Scientist: A glutamate beside a proline, on a surface loop, marks our site. The target is a polymerase beta nucleotidyltransferase domain-containing protein from the Microgenomates group.

Its sequence: MEFQKLVKQLRELNLPEGEYVVVGSGALAARGMREANDLDILVTKHLWDSLASNYKVEITPEGIENINLGDIQILGKGSVFSDESIADLQTLIQTTEAVEGIRFISLPYLKKFKQKLGREKDLKDIKLIDNYLRDSSRSSE

The starting 64-residue minibinder: NLDLNEYRPGYAAEILRNMRDYIRERYAGDDSPVARRARREDLERLRALVERHPQYAEGLELDQ

Co-folded model of the target and the binder:
Amino acid sequence: MEFQKLVKQLRELNLPEGEYVVVGSGALAARGMREANDLDILVTKHLWDSLASNYKVEITPEGIENINLGDIQILGKGSVFSDESIADLQTLIQTTEAVEGIRFISLPYLKKFKQKLGREKDLKDIKLIDNYLRDSSRSSE
Amino acid sequence: NLDLNEYRPGYAAEILRNMRDYIRERYAGDDSPVARRARREDLERLRALVERHPQYAEGLELDQ
Repeated sequence: MEFQKLVKQLRELNLPEGEYVVVGSGALAARGMREANDLDILVTKHLWDSLASNYKVEITPEGIENINLGDIQILGKGSVFSDESIADLQTLIQTTEAVEGIRFISLPYLKKFKQKLGREKDLKDIKLIDNYLRDSSRSSE
Repeated sequence: NLDLNEYRPGYAAEILRNMRDYIRERYAGDDSPVARRARREDLERLRALVERHPQYAEGLELDQ
């Protein structure tokens, strides 16, 4: 799916600044590393409670709370991205990188979460992240 | 059709524990007939997943 269509849907939600971070494959798509079909979003408890009062909360097969808003997935309790042994949400929000005015998880943190998941597709994404970061470190010479 | 063998074994086991804990929290203090039915259905889904992946359920106490 075109990244700009995902960004447009996210902007239409008018999420409060400082209360969300885009995680998962959307952060790769934002940097042109591969396409994504949806945007996975982690939110503060305050924003979660507000969204949950207006939208249906469902549980994924993996036991993750999910509010599905078209191609936007708001992830609640049970998500790997909520593992505070890797980073708490405030840290993830404070280390975001902006693309098109949207706040995305940093690639080093995304890599740590994908290492915990350990699926074949996550390992492929880790390789993309490693290549991207290596190429960026060489360009300043 | 969730396949826990795709994940790292430690995370696969964590998924099962998190699902059991979520069911406990979601229905805590709610004895309504609707809640009891929903809880039973959630437990049945968890039990089926454990039966498919018993190696990740070592030491996991399943509720009735």

Colleague: That glutamate is the target's Glu62. Every residue we number from 59 upward belongs to the target; lower numbers and all substitutions belong to the binder. The structures and binding effects are all computed, reflecting a model's judgement of the interface rather than any measurement.

Scientist: In the first trial, does E6G/M19F improve affinity?

Colleague: No, predicted affinity drops sharply. Glu6, in the binder's opening loop, grazes Gly118 and Arg119, while Met19, in the first helix, rests against Glu62. The variant has no reliable placement, and this trial cannot separate the substitutions.

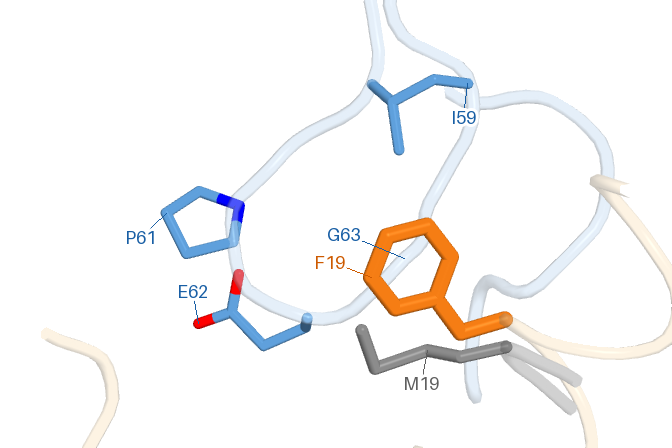
M19F near target Ile59, Pro61, Glu62 and Gly63, with the old side chain gray, the new one orange and target residues blue. Each close-up shows one of several predicted models, with close polar atoms joined by dashes; some don't hold up in repeat predictions, and the text doesn't count them.

Scientist: Does the Y11D variant bind more tightly than the starting design?

Colleague: No, modelled binding is far weaker. Tyr11, in the first helix, lies against Val80, Lys116 and Leu117. With aspartate, no dependable pose emerges, presumably because a short, charged side chain cannot cover that largely nonpolar patch.

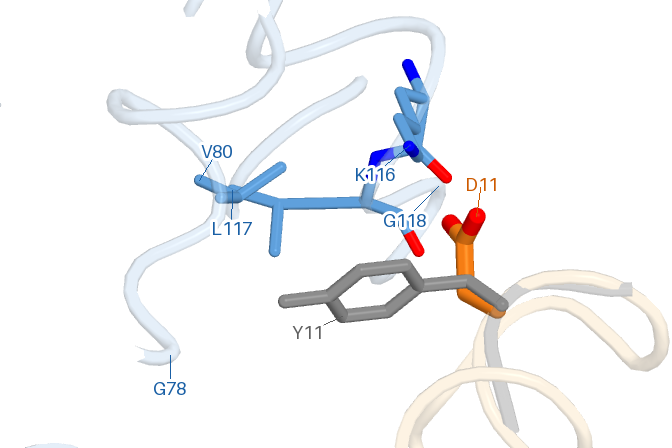
Y11D, laid onto the earlier pose, near target Val80, Lys116 and Leu117.

Scientist: Does E6G alone make a better or worse binder?

Colleague: A much worse one, by prediction, and its position is uncertain. Glu6's light contacts hardly explain that; glycine may loosen the loop. E6G is damaging by itself, so M19F's effect remains unknown.

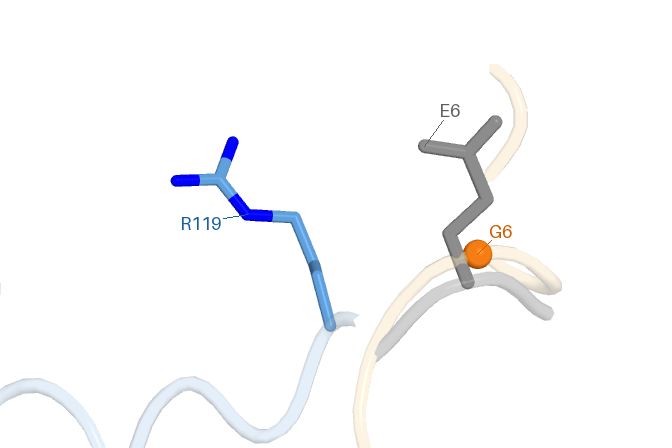
E6G beside target Arg119.

Scientist: Characterise the effect of N18H/M19Q.

Colleague: Favourable: predicted binding improves. Asn18 has no stable contact, whereas His18 brushes Gly78. Gln19 keeps methionine's contact with Glu62, adds Gly63, and hydrogen-bonds to the backbone of Pro61 and Glu62, although Arg8 loses its bond to the Gln115 backbone. An amide plausibly suits that exposed loop, but neither substitution earns sole credit. Both carry forward in the current lead.

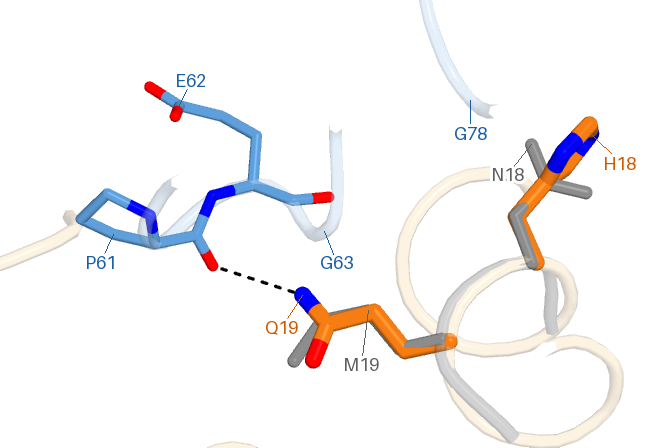
N18H/M19Q near target Pro61, Glu62, Gly63 and Gly78.

Scientist: Does Y11H compromise binding relative to the current lead?

Colleague: Yes, severely, in the model, which cannot settle on a pose. Histidine is aromatic, but probably too small and polar to replace tyrosine against Val80 and Leu117.

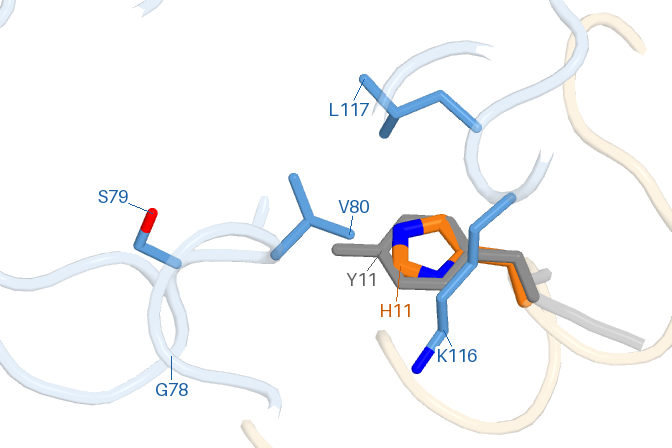
Y11H near target Val80, Lys116 and Leu117.

Scientist: Does E6K/Q19E raise affinity?

Colleague: No, computed affinity falls steeply, with no trustworthy placement. Glutamate at 19 lacks the amide hydrogens Gln19 can donate and brings negative charge toward Glu62. Lysine at 6 could repel Arg119. Either might be responsible.

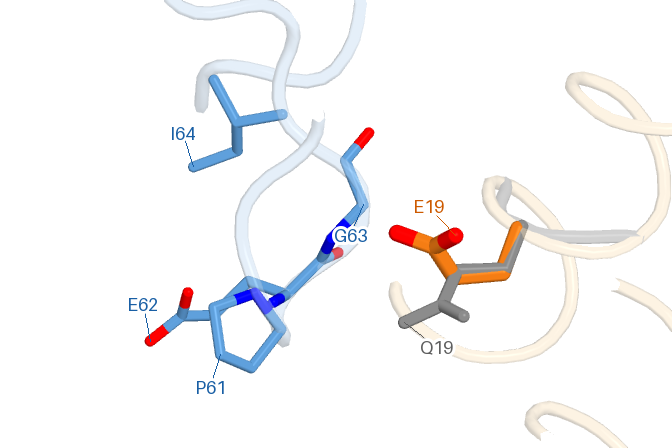
Q19E, laid onto the earlier pose, near target Pro61, Glu62 and Gly63.

Scientist: Does L2Y bind more tightly than the current lead?

Colleague: No, it is expected to bind far more weakly. Leu2, in the opening loop, nestles against Pro61 and Glu62. Tyrosine may fit less well there, though the variant's pose is too uncertain to show why.

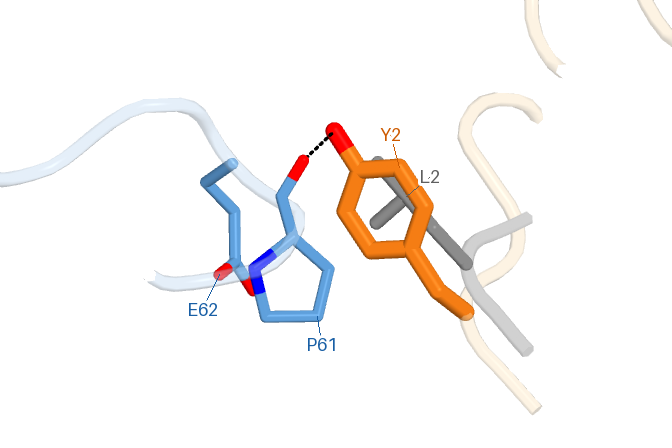
L2Y beside target Pro61 and Glu62.

Scientist: Is R8M/Y22R a better binder or a worse one?

Colleague: Far worse, the model predicts, and without a credible pose. Arg8 bonds to Leu117 backbone to backbone, which methionine could in principle preserve. Tyr22, in the first helix, lies against Ile59 and Glu65 and hydrogen-bonds to the latter. Arginine might serve the glutamate but cover the isoleucine poorly; the blame cannot be assigned.

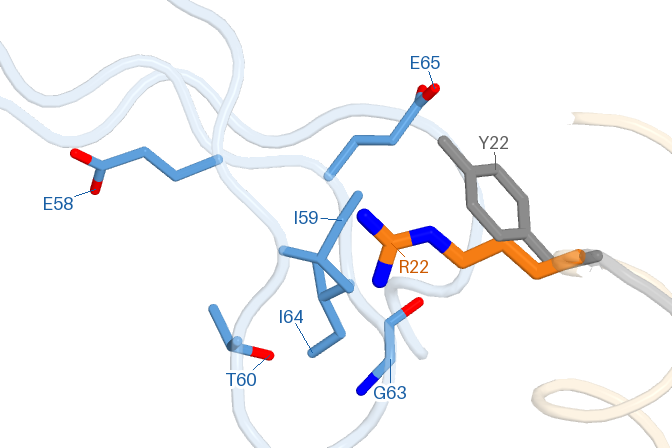
Y22R, laid onto the earlier pose, near target Ile59 and Glu65.

Scientist: How would you characterise E6Q?

Colleague: Favourable: modelled binding improves. Glu6 only skims Gly118 and Arg119, while Gln6 settles against Arg119. Glutamate forms no salt bridge there, so its charge may be dispensable. E6Q joins the current lead, in which Tyr7 also hydrogen-bonds to Glu62, and His18 to the Gly63 backbone.

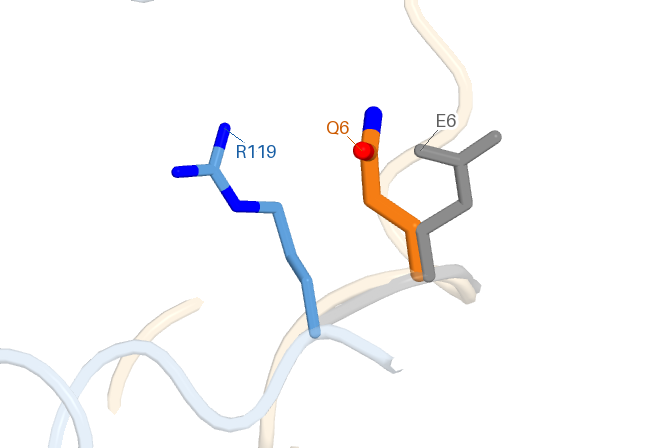
E6Q beside target Arg119.

Scientist: Does Y7E compromise binding?

Colleague: Yes, heavily, according to the prediction, and no clear pose remains. Tyr7 reaches from the opening loop to Glu62, Leu117 and Arg119. Glutamate gives up the ring and would probably repel Glu62.

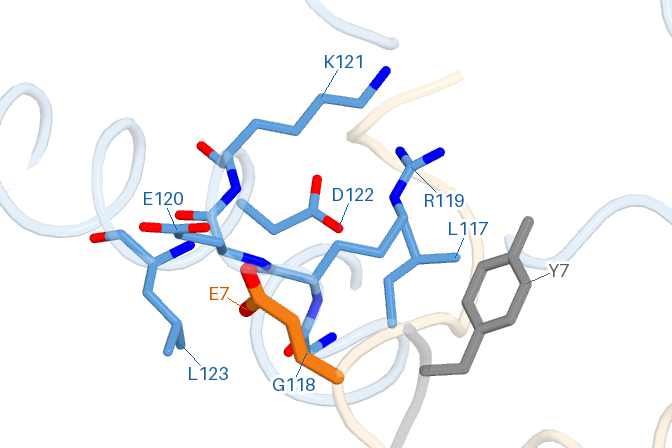
Y7E, laid onto the earlier pose, near target Leu117, Gly118 and Arg119.

Scientist: Does Y7F improve affinity?

Colleague: No, predicted affinity drops a long way. Phe7 still meets Leu117 and Arg119 but loses both the contact and the hydrogen bond with Glu62. Only the hydroxyl is removed, which suggests that it matters for linking the two sides of the site.

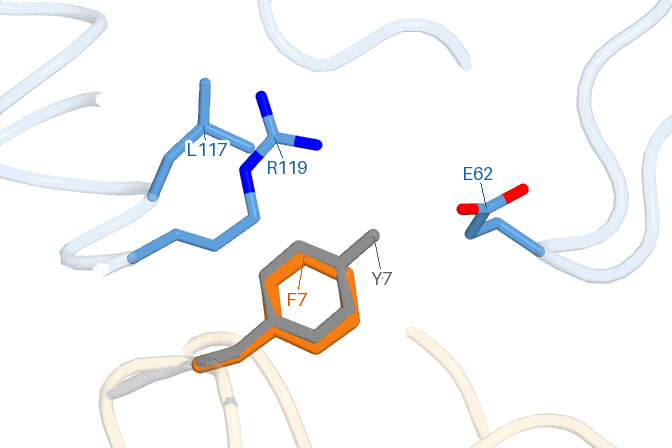
Y7F near target Glu62, Leu117 and Arg119.

Scientist: With Gln6 now present, does Y11H bind more tightly than the current lead?

Colleague: No, computed binding is much weaker. This time a pose emerges: His11 retains Val80 and Leu117 but loses Lys116, consistent with a smaller ring covering too little of the patch.

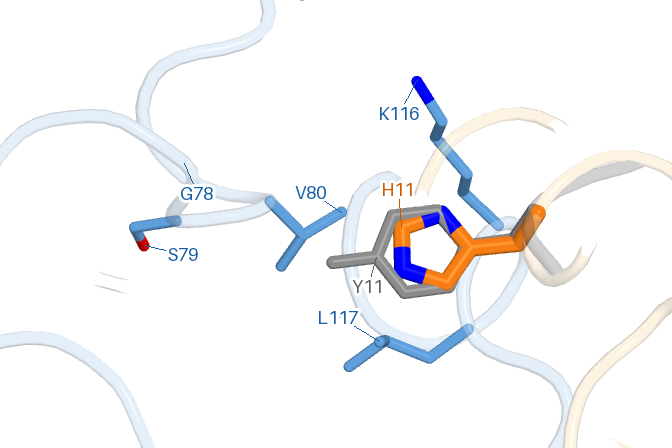
Y11H near target Ser79, Val80, Lys116 and Leu117.

Scientist: Does L2M/Y11W make the binder better or worse?

Colleague: Much worse, as modelled. Met2 keeps leucine's partners, and Trp11 keeps tyrosine's while adding Ser79. Elsewhere, His18 and Gln19 lose their bonds to the Gly63 and Glu62 backbones, though an unfavourable approach of Glu14 to Asp83 also disappears. The larger ring may shift the helix, but L2M could contribute.

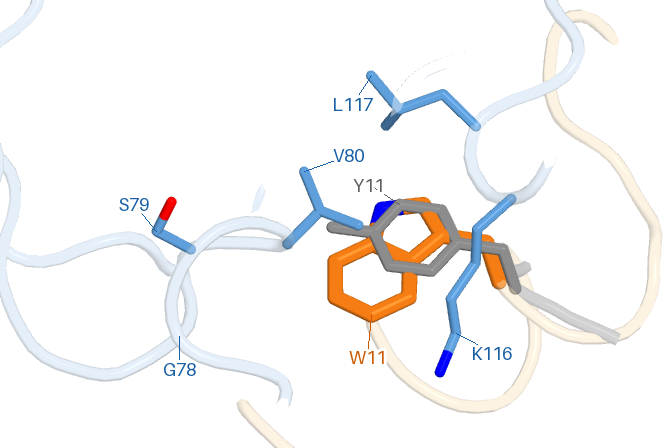
Y11W near target Ser79, Val80, Lys116 and Leu117.

Scientist: Characterise Y7W/Y11E.

Colleague: Strongly unfavourable: predicted binding suffers. Both tyrosines' contacts vanish as the binder adopts a different pose. Trp7 meets Pro108, Tyr109 and Lys112. Glu11 touches Pro108 and forms a salt bridge with Lys111, but sits near the like-charged Asp130. These new contacts apparently cannot replace the original ones.

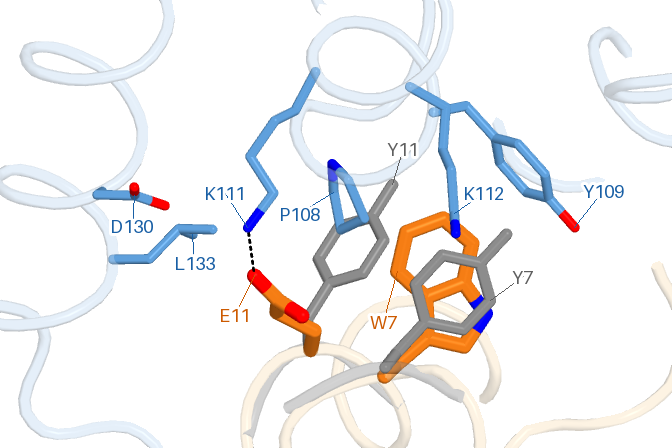
Y7W/Y11E, with the old binder laid onto the new pose, near target Pro108, Tyr109, Lys111, Lys112 and Asp130.

Scientist: Does Y22N compromise binding?

Colleague: Yes, the computed loss is large. Asn22 touches Lys77, giving up tyrosine's contacts with Ile59 and Glu65, hydrogen bond included. His18 also loses Gly78 and its bond to Gly63. Asparagine seems too short to reach across those strand residues.

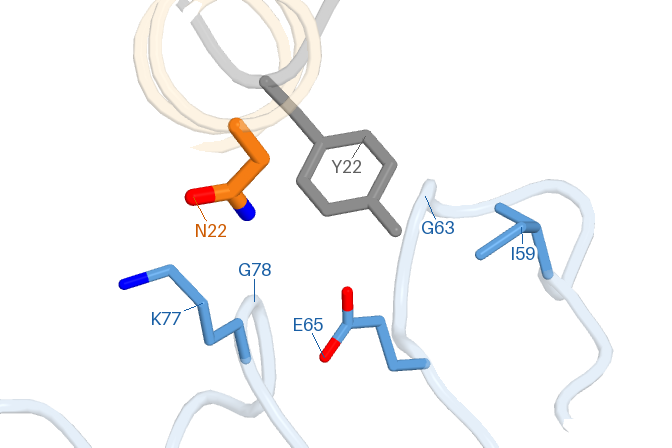
Y22N near target Ile59, Glu65 and Lys77.

Scientist: Does L2Y improve affinity in the Gln6 background?

Colleague: No, expected affinity falls sharply. Tyr2 meets Pro61 and Glu62 just as leucine does, so the contacts leave the loss unexplained.

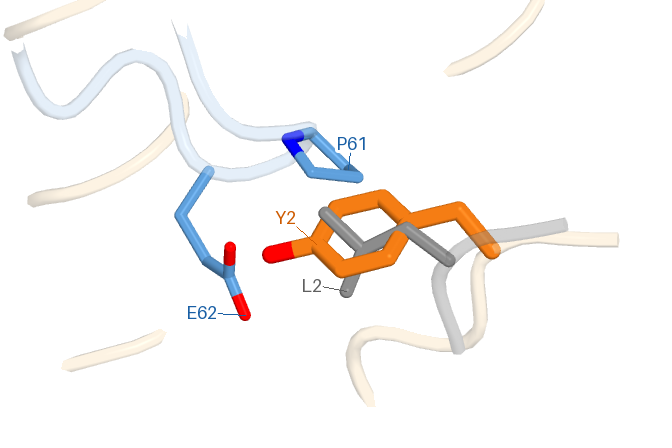
L2Y beside target Pro61 and Glu62.

Scientist: Does Q6A bind more tightly than the current lead?

Colleague: No, predicted binding is weaker. Ala6 only grazes Gly118, Arg119 and Glu120, and a new bond from Arg8 to the Lys116 backbone does not make up the difference. Glutamine's length probably helps it lie against Arg119.

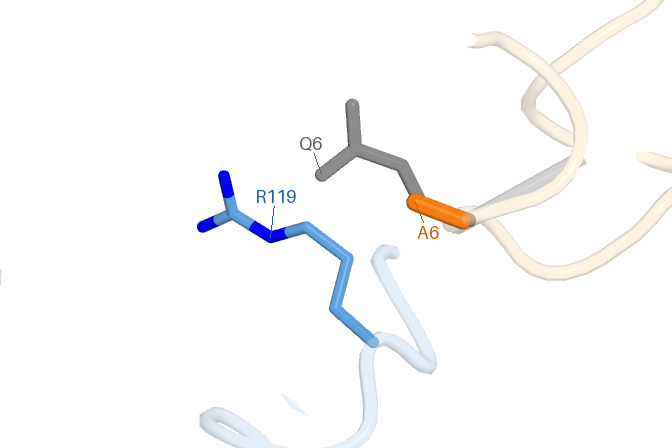
Q6A beside target Arg119.

Scientist: Is R8K/Y11D better or worse?

Colleague: Far worse in the prediction, with no convincing placement. Lysine retains Arg8's charge and could keep its backbone bond, while aspartate removes Tyr11's ring. Y11D alone is very damaging in the starting design, so it may suffice here; R8K's effect is unresolved.

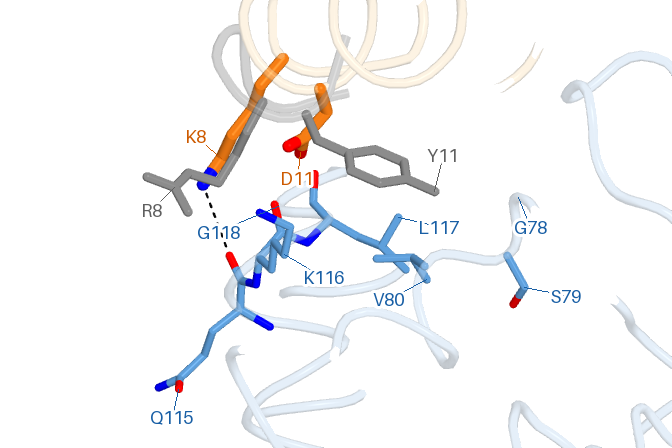
R8K/Y11D near target Val80, Gln115, Lys116 and Leu117.

Scientist: Which design is best overall?

Colleague: The one carrying E6Q/N18H/M19Q. It is predicted to bind far better than the start, with a confidently modelled interface.

Its sequence: NLDLNQYRPGYAAEILRHQRDYIRERYAGDDSPVARRARREDLERLRALVERHPQYAEGLELDQ

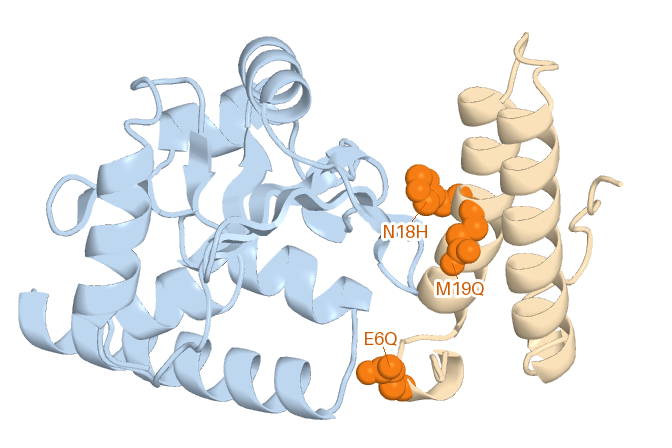
The final complex, with the target pale blue, the binder pale orange and side chains that differ from the start as orange spheres.

Scientist: What does this target want from a binder?

Colleague: The predictions favour three tyrosines. Tyr7 joins Leu117 and Arg119 to Glu62, apparently needing its hydroxyl. Tyr11 covers Val80, Lys116 and Leu117. Tyr22 spans Ile59 and Glu65.

Around them, they favour Leu2 against Pro61, a long neutral Gln6 against Arg119, and His18 with Gln19, supported as a pair, bonding to the backbone from Pro61 to Gly63. The design also retains Arg8's backbone bond to Leu117, Ile15 against Glu62, and salt bridges from Glu14 to Lys116 and Glu25 to Lys77, though none is tested in isolation.

The predictions argue against glycine or alanine at 6, tyrosine at 2, and smaller or acidic replacements for the three tyrosines. Even another aromatic ring is no safe substitute at 7 or 11.